The starting design is an antibody Fv set against a Synechococcales protein containing a calcium/calmodulin-dependent protein kinase II association domain.

Target sequence: MAHSERDREILHLNQTLLDSVVRGDWSTYADLCSDDLTCFEAETNGLLVEGLPFHRYYFELPGGDGSPSPVTVTMARPHLRWIGDDGVVLSYTRLSQRLHNGDPITASCCETRIWHRQNGRWQQVHVHRS

Starting design: VH: QVQLVQSGAEVKKPGASVKVSCKAFGYTLTKYYIHWVRQAPGQGLEWVGWIFPYFGITKYAQKFQGRVTMTRDTSISTAYMELSRLRSDDTAVYYCARLYRDPFEARLDVWGQGTMVTVSS VL: DIQMTQSPSSVSASVGDRVTIACRASQDIGNNFNWYQQRPGKAPQLLIYAIDDLASGVPSRFSGSGSGTDFTLTINSLQPEDFATYYCQQSYNLVLTFGGGTKLEIK

HC and LC denote the binder's heavy and light chains, each numbered sequentially. All structures and outcomes here are computed, and none has been checked by experiment.

HC Phe104 lies against target Val71 and the strand segments Ser96 to Arg98 and Ile105 to Ala107. CDR-H2 covers a second patch, including target Glu43, Asn45, Phe54 and Tyr57. CDR-H1 meets target Glu60 and Pro62, while LC Asp52 hydrogen-bonds to target His100 and Asn101. Each candidate is built on the template, the best design so far, and compared with it.

## Candidate 1

Problem: What does HC F52L+R107Y with LC N31H do?

Solution: Predicted affinity increases, and this becomes the template. HC Leu52 keeps target Tyr57 but leaves Glu43, while HC Thr30, Tyr54 and Phe55 newly engage that tyrosine, perhaps because leucine leaves more room. LC His31 adds target His100 to its Ile105 contact. HC Tyr107 has no lasting contact, and no mutation can be credited individually.

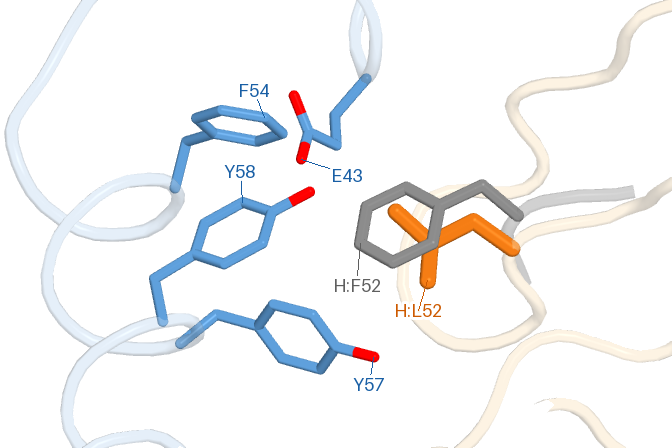
HC F52L is shown with the old side chain gray, the new one orange, and target Glu43, Phe54, Tyr57 and Tyr58 blue. Each close-up shows one of several predicted models, with close polar atoms joined by dashes; the text goes by what most predictions agree on, which may be fewer bonds.

## Candidate 2

Problem: Does LC Y92H matter?

Solution: Computed binding is about the same, so the template stays. Neither ring at this CDR-L3 position steadily touches the target.

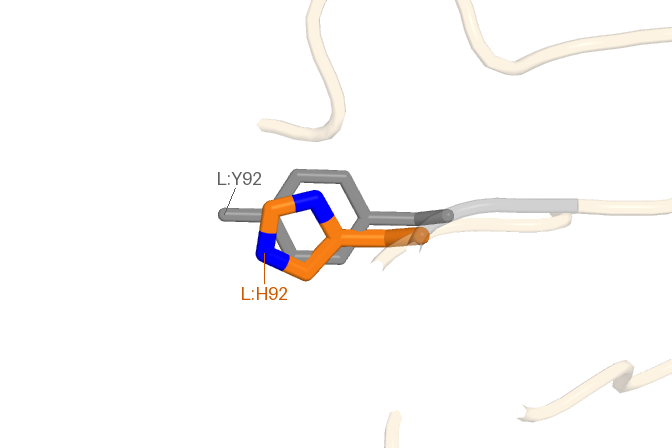
LC Y92H has no target residue near enough to draw.

## Candidate 3

Problem: How does HC W50K+F55V+R101K fare?

Solution: It is a much poorer predicted binder and cannot be placed reliably. In the template, HC Trp50 rests on target Glu43 and Asn45, HC Phe55 on target Phe54 and Tyr57, and HC Arg101 forms a salt bridge with target Glu43. Removing broad aromatic surfaces plausibly undermines this patch.

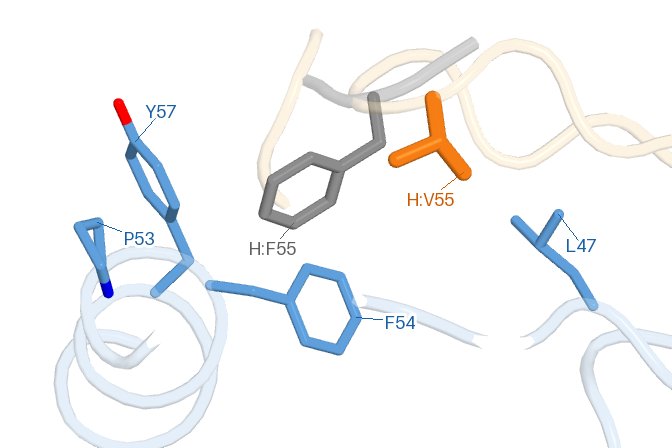
HC F55V appears with target Leu47, Pro53, Phe54 and Tyr57.

## Candidate 4

Problem: What follows from HC D102F with LC A50P+D52F?

Solution: Computed binding goes down. HC Phe102 settles against target Gly63, but LC Phe52 cannot make aspartate's hydrogen bond to target His100. LC Ile51 takes over packing from LC His31, and LC Asp53 switches from target Asn101 to His100. This rearranged light-chain edge may fit less well.

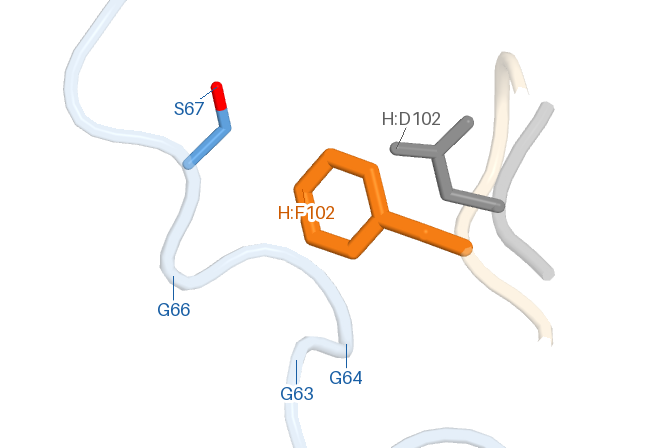
HC D102F appears with target Gly63, Gly64, Gly66 and Ser67.

## Candidate 5

Problem: What is the effect of LC I29V+N32G+V95T?

Solution: The result is a predicted gain, and the mutations carry forward. None of these positions holds a target contact before or after. Elsewhere, HC Tyr100 gains packing and a hydrogen bond to the backbone of target Gly64, while HC Lys59 loses its bond to target Asn45. The effect may be indirect, through loop shape.

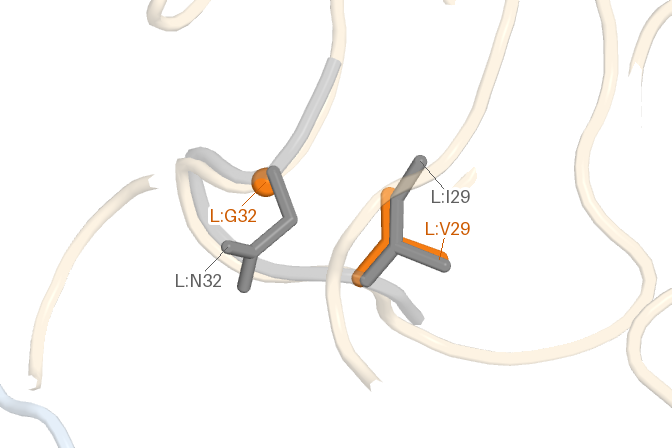
LC I29V+N32G is shown with no target residue in drawing range.

## Candidate 6

Problem: How does HC T30F with LC Y49N+D53H compare?

Solution: Predicted binding is far weaker. HC position 30 loses its backbone hydrogen bond to target Tyr57, and LC position 53 its bond to target Asn101. New contacts, including a salt bridge from HC Asp102 to target Arg98, apparently do not compensate.

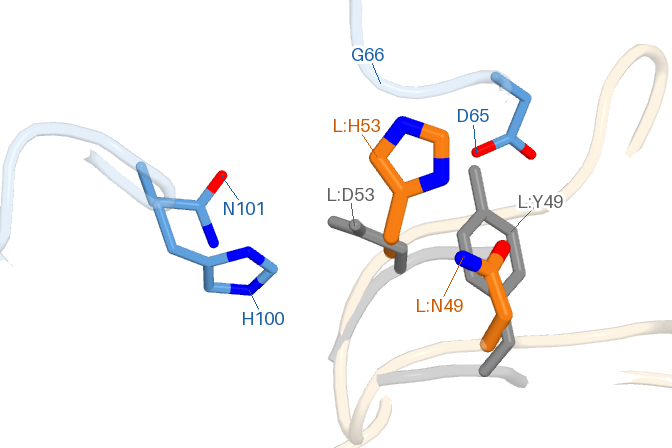
LC Y49N+D53H appears with target Asp65, Gly66, His100 and Asn101.

## Candidate 7

Problem: What happens with HC Y107I?

Solution: Predicted affinity decreases sharply. This CDR-H3 tyrosine only grazes target Gly64 and Asp65, and isoleucine makes no stable contact. So small a difference does not explain the result; the ring may support the loop's conformation.

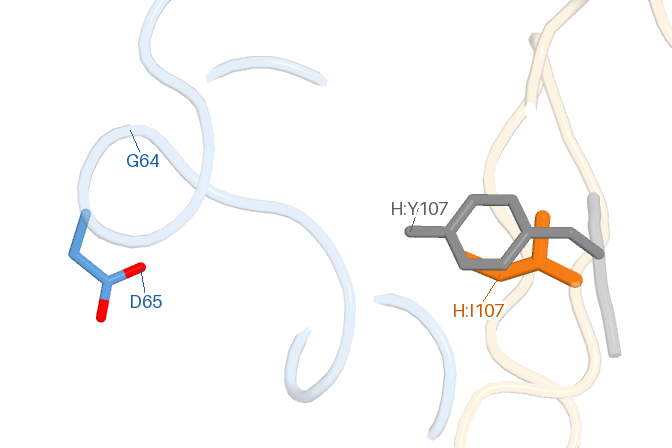
HC Y107I is drawn with target Gly64 and Asp65.

## Candidate 8

Problem: What comes of HC F55W+F104W with LC D52S?

Solution: There is a large predicted loss. Both tryptophans add contacts: HC Trp55 reaches target Pro53, and HC Trp104 hydrogen-bonds to the backbone of target Ser96 and Ile105. LC Ser52, however, drops the bonds to target His100 and Asn101. Either that loss or the added bulk could be responsible.

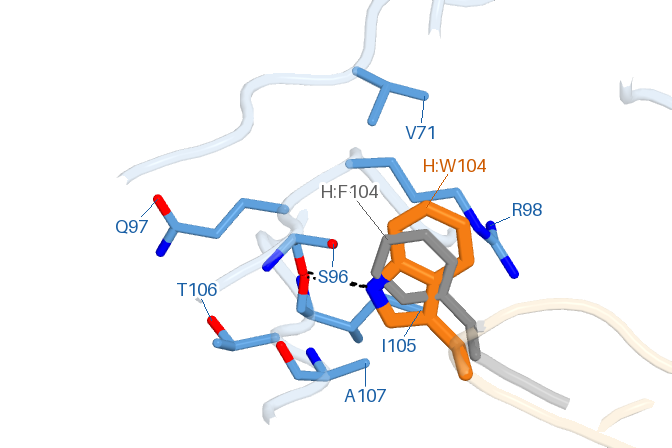
HC F104W appears with target Val71, Ser96 to Arg98 and Ile105 to Ala107.

## Candidate 9

Problem: Where does HC K31S+Y54V+Y107K lead?

Solution: Computed binding goes down steeply. The shorter HC Ser31 only brushes target Pro62, where lysine packed, although HC Val54 still meets target Tyr57. HC Lys107 has no steady partner. Losing that tyrosine is a plausible cause, given candidate 7, but is not isolated here.

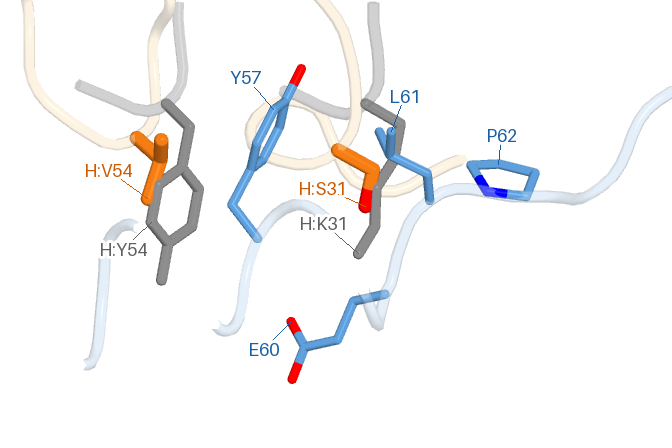
HC K31S+Y54V appears with target Tyr57, Glu60, Leu61 and Pro62.

## Candidate 10

Problem: What does HC Y33N+L52F+Y100H change?

Solution: This is a poorer predicted binder. The restored HC Phe52 spreads over target Glu43, Phe54 and Tyr57, but HC Phe55 leaves that tyrosine, suggesting that the rings compete for space. HC His100 also lacks tyrosine's hydrogen bond to target Gly64, while HC Asn33 remains marginal.

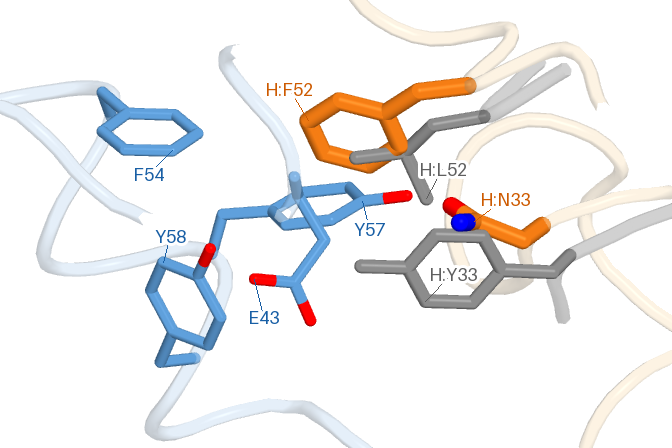
HC Y33N+L52F appears with target Glu43, Phe54, Tyr57 and Tyr58.

## Candidate 11

Problem: How does LC Y92H behave on the current template?

Solution: Predicted affinity is again essentially unchanged, and the mutation is not kept. The position still lacks a steady target partner.

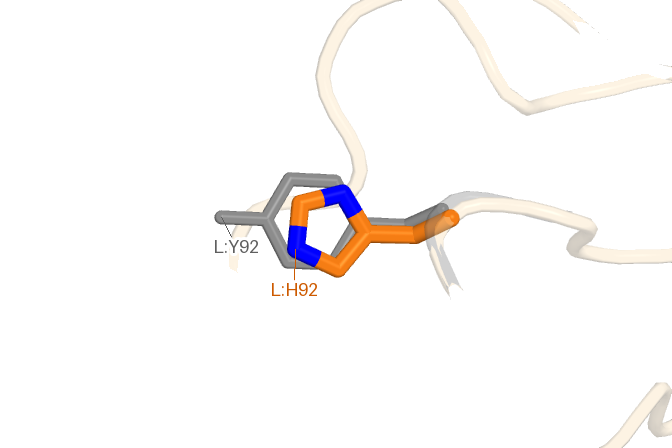
LC Y92H is shown with no target residue close enough to include.

## Candidate 12

Problem: What does HC I57V do?

Solution: Computed binding holds level, leaving the template in place. Valine, one carbon smaller, keeps the contacts with target Thr44 and Leu47. HC Phe55 gains packing while HC Thr30 loses its hydrogen bond, possibly an even trade.

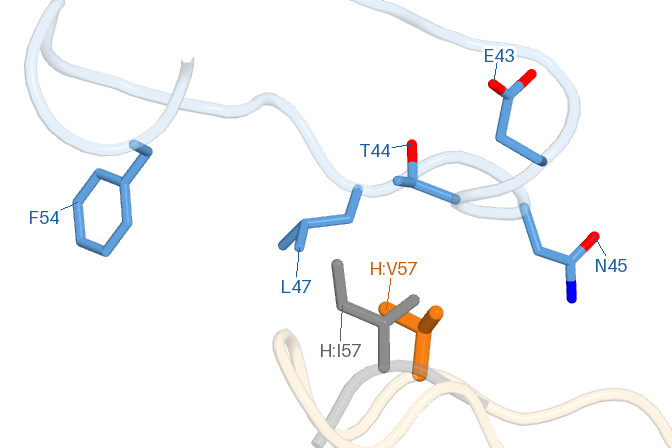
HC I57V appears with target Glu43, Thr44, Asn45, Leu47 and Phe54.

## Candidate 13

Problem: How does HC K31Y+Y32I with LC D52N fare?

Solution: Predicted binding is much weaker, with no dependable bound arrangement. In the template, HC Lys31 and Tyr32 lie against target Pro62, and LC Asp52 bonds to target His100 and Asn101. Disturbing both regions together may cost too much.

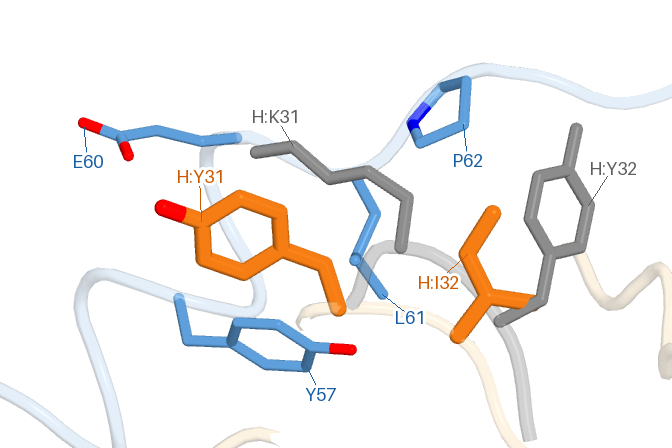
HC K31Y+Y32I is overlaid on the template's pose beside target Tyr57, Glu60, Leu61 and Pro62.

## Candidate 14

Problem: What results from LC L94F?

Solution: There is no clear predicted gain or loss, and leucine stays. The larger ring touches target Ala42 as well as Glu43. HC Lys59 regains its bond to target Asn45, but HC Arg101 loses its salt bridge to target Glu43, so the changes may cancel.

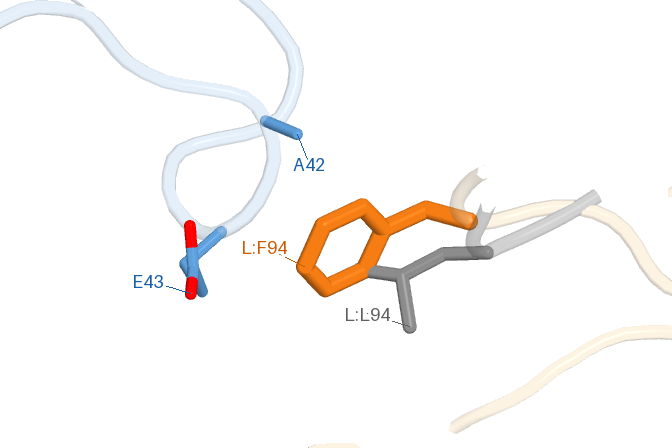
LC L94F is drawn with target Ala42 and Glu43.

## Candidate 15

Problem: What is the effect of HC Y33M?

Solution: Computed binding goes up, making this the template. Tyrosine skims target Glu43 and Tyr58, methionine skims only Glu43, and HC Tyr100 loses its hydrogen bond to target Gly64. The contacts do not explain the gain; a flexible side chain may simply fit more easily.

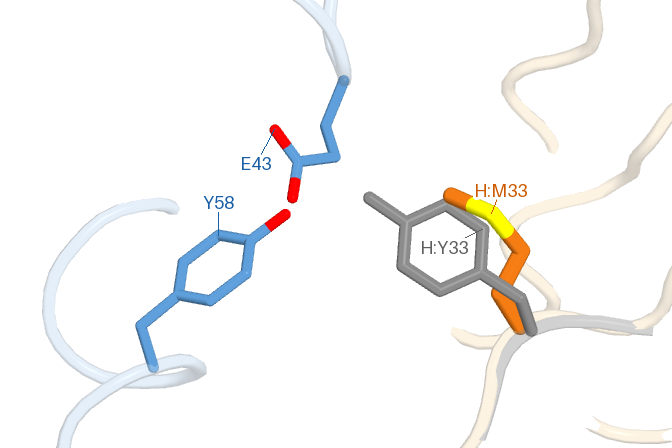
HC Y33M is drawn with target Glu43 and Tyr58.

## Candidate 16

Problem: What happens with HC K31M+F104D and LC D53T?

Solution: Predicted affinity decreases greatly, and the binder's placement becomes uncertain. A small, charged aspartate is unlikely to replace HC Phe104's broad packing across the target strands. The other mutations may contribute, since in the template HC Lys31 bonds to the backbone of target Glu60, and LC Asp53 to target Asn101.

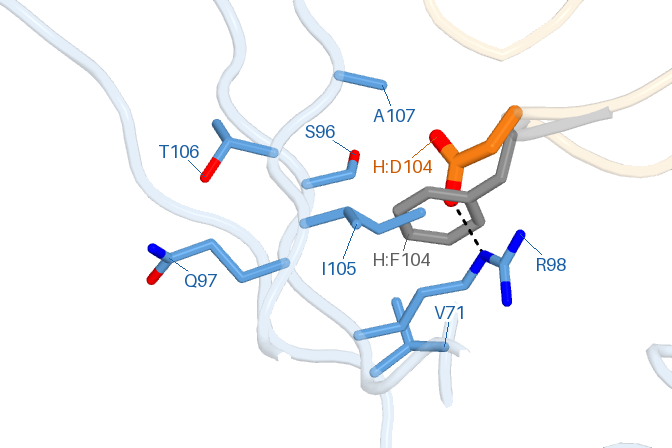
HC F104D appears with target Val71, Ser96 to Arg98 and Ile105 to Ala107.

## Candidate 17

Problem: How does HC K31P+I57L+E105M compare?

Solution: It brings a large predicted loss. Neutral HC Met105 cannot keep the salt bridge to target Arg98, and HC Leu57 loosens from target Thr44. HC Pro31 trades a hydrogen bond with target Glu60 for one with Tyr57. The light chain also loses contacts with target His100, so several causes are possible.

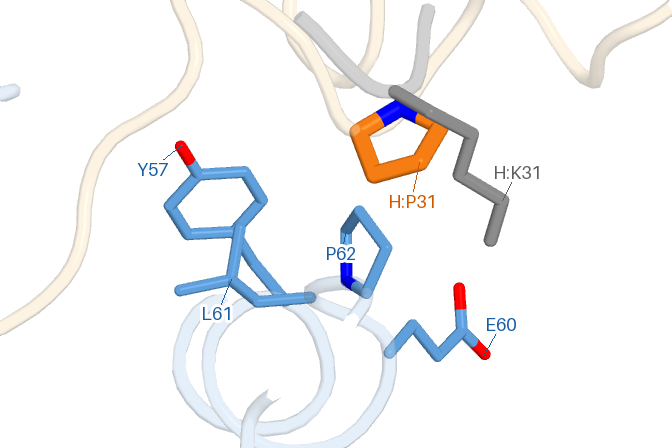
HC K31P appears with target Tyr57, Glu60, Leu61 and Pro62.

## The resulting design

Candidate 15 is the best overall and a far better predicted binder than the start, with a confidently modelled interface. It carries HC Y33M+F52L+R107Y and LC I29V+N31H+N32G+V95T.

Final design: VH: QVQLVQSGAEVKKPGASVKVSCKAFGYTLTKYMIHWVRQAPGQGLEWVGWILPYFGITKYAQKFQGRVTMTRDTSISTAYMELSRLRSDDTAVYYCARLYRDPFEAYLDVWGQGTMVTVSS VL: DIQMTQSPSSVSASVGDRVTIACRASQDVGHGFNWYQQRPGKAPQLLIYAIDDLASGVPSRFSGSGSGTDFTLTINSLQPEDFATYYCQQSYNLTLTFGGGTKLEIK

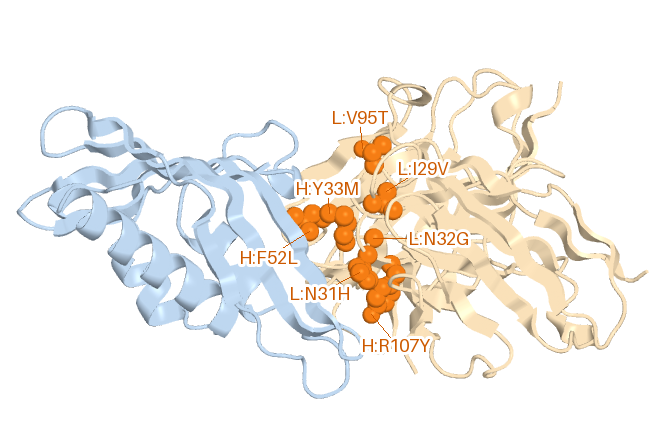
The whole complex shows the target pale blue, the binder pale orange, and side chains that differ from the start as orange spheres.

The predictions favor hydrophobic packing on two patches. HC Phe104 covers the target strands, while aromatic HC Trp50, Tyr54 and Phe55, with the smaller Leu52, cover target Glu43, Asn45, Phe54 and Tyr57. HC position 57 accepts isoleucine or valine, and HC Lys31 and Tyr32 hold target Pro62.

Around these, the favored designs pair HC Arg101 with target Glu43 and HC Glu105 with target Arg98. They offer LC Asp52 and Asp53 as hydrogen-bond partners for target His100 and Asn101, with LC His31 packed alongside. Most of these preferences are inferred from combined mutations. The clearest isolated ones, methionine over tyrosine at HC 33 and tyrosine over isoleucine at HC 107, involve residues that hardly reach the target.

The predictions argue against stripping aromatics from the main patches, replacing the CDR-L2 aspartates, or enlarging side chains merely to add contacts.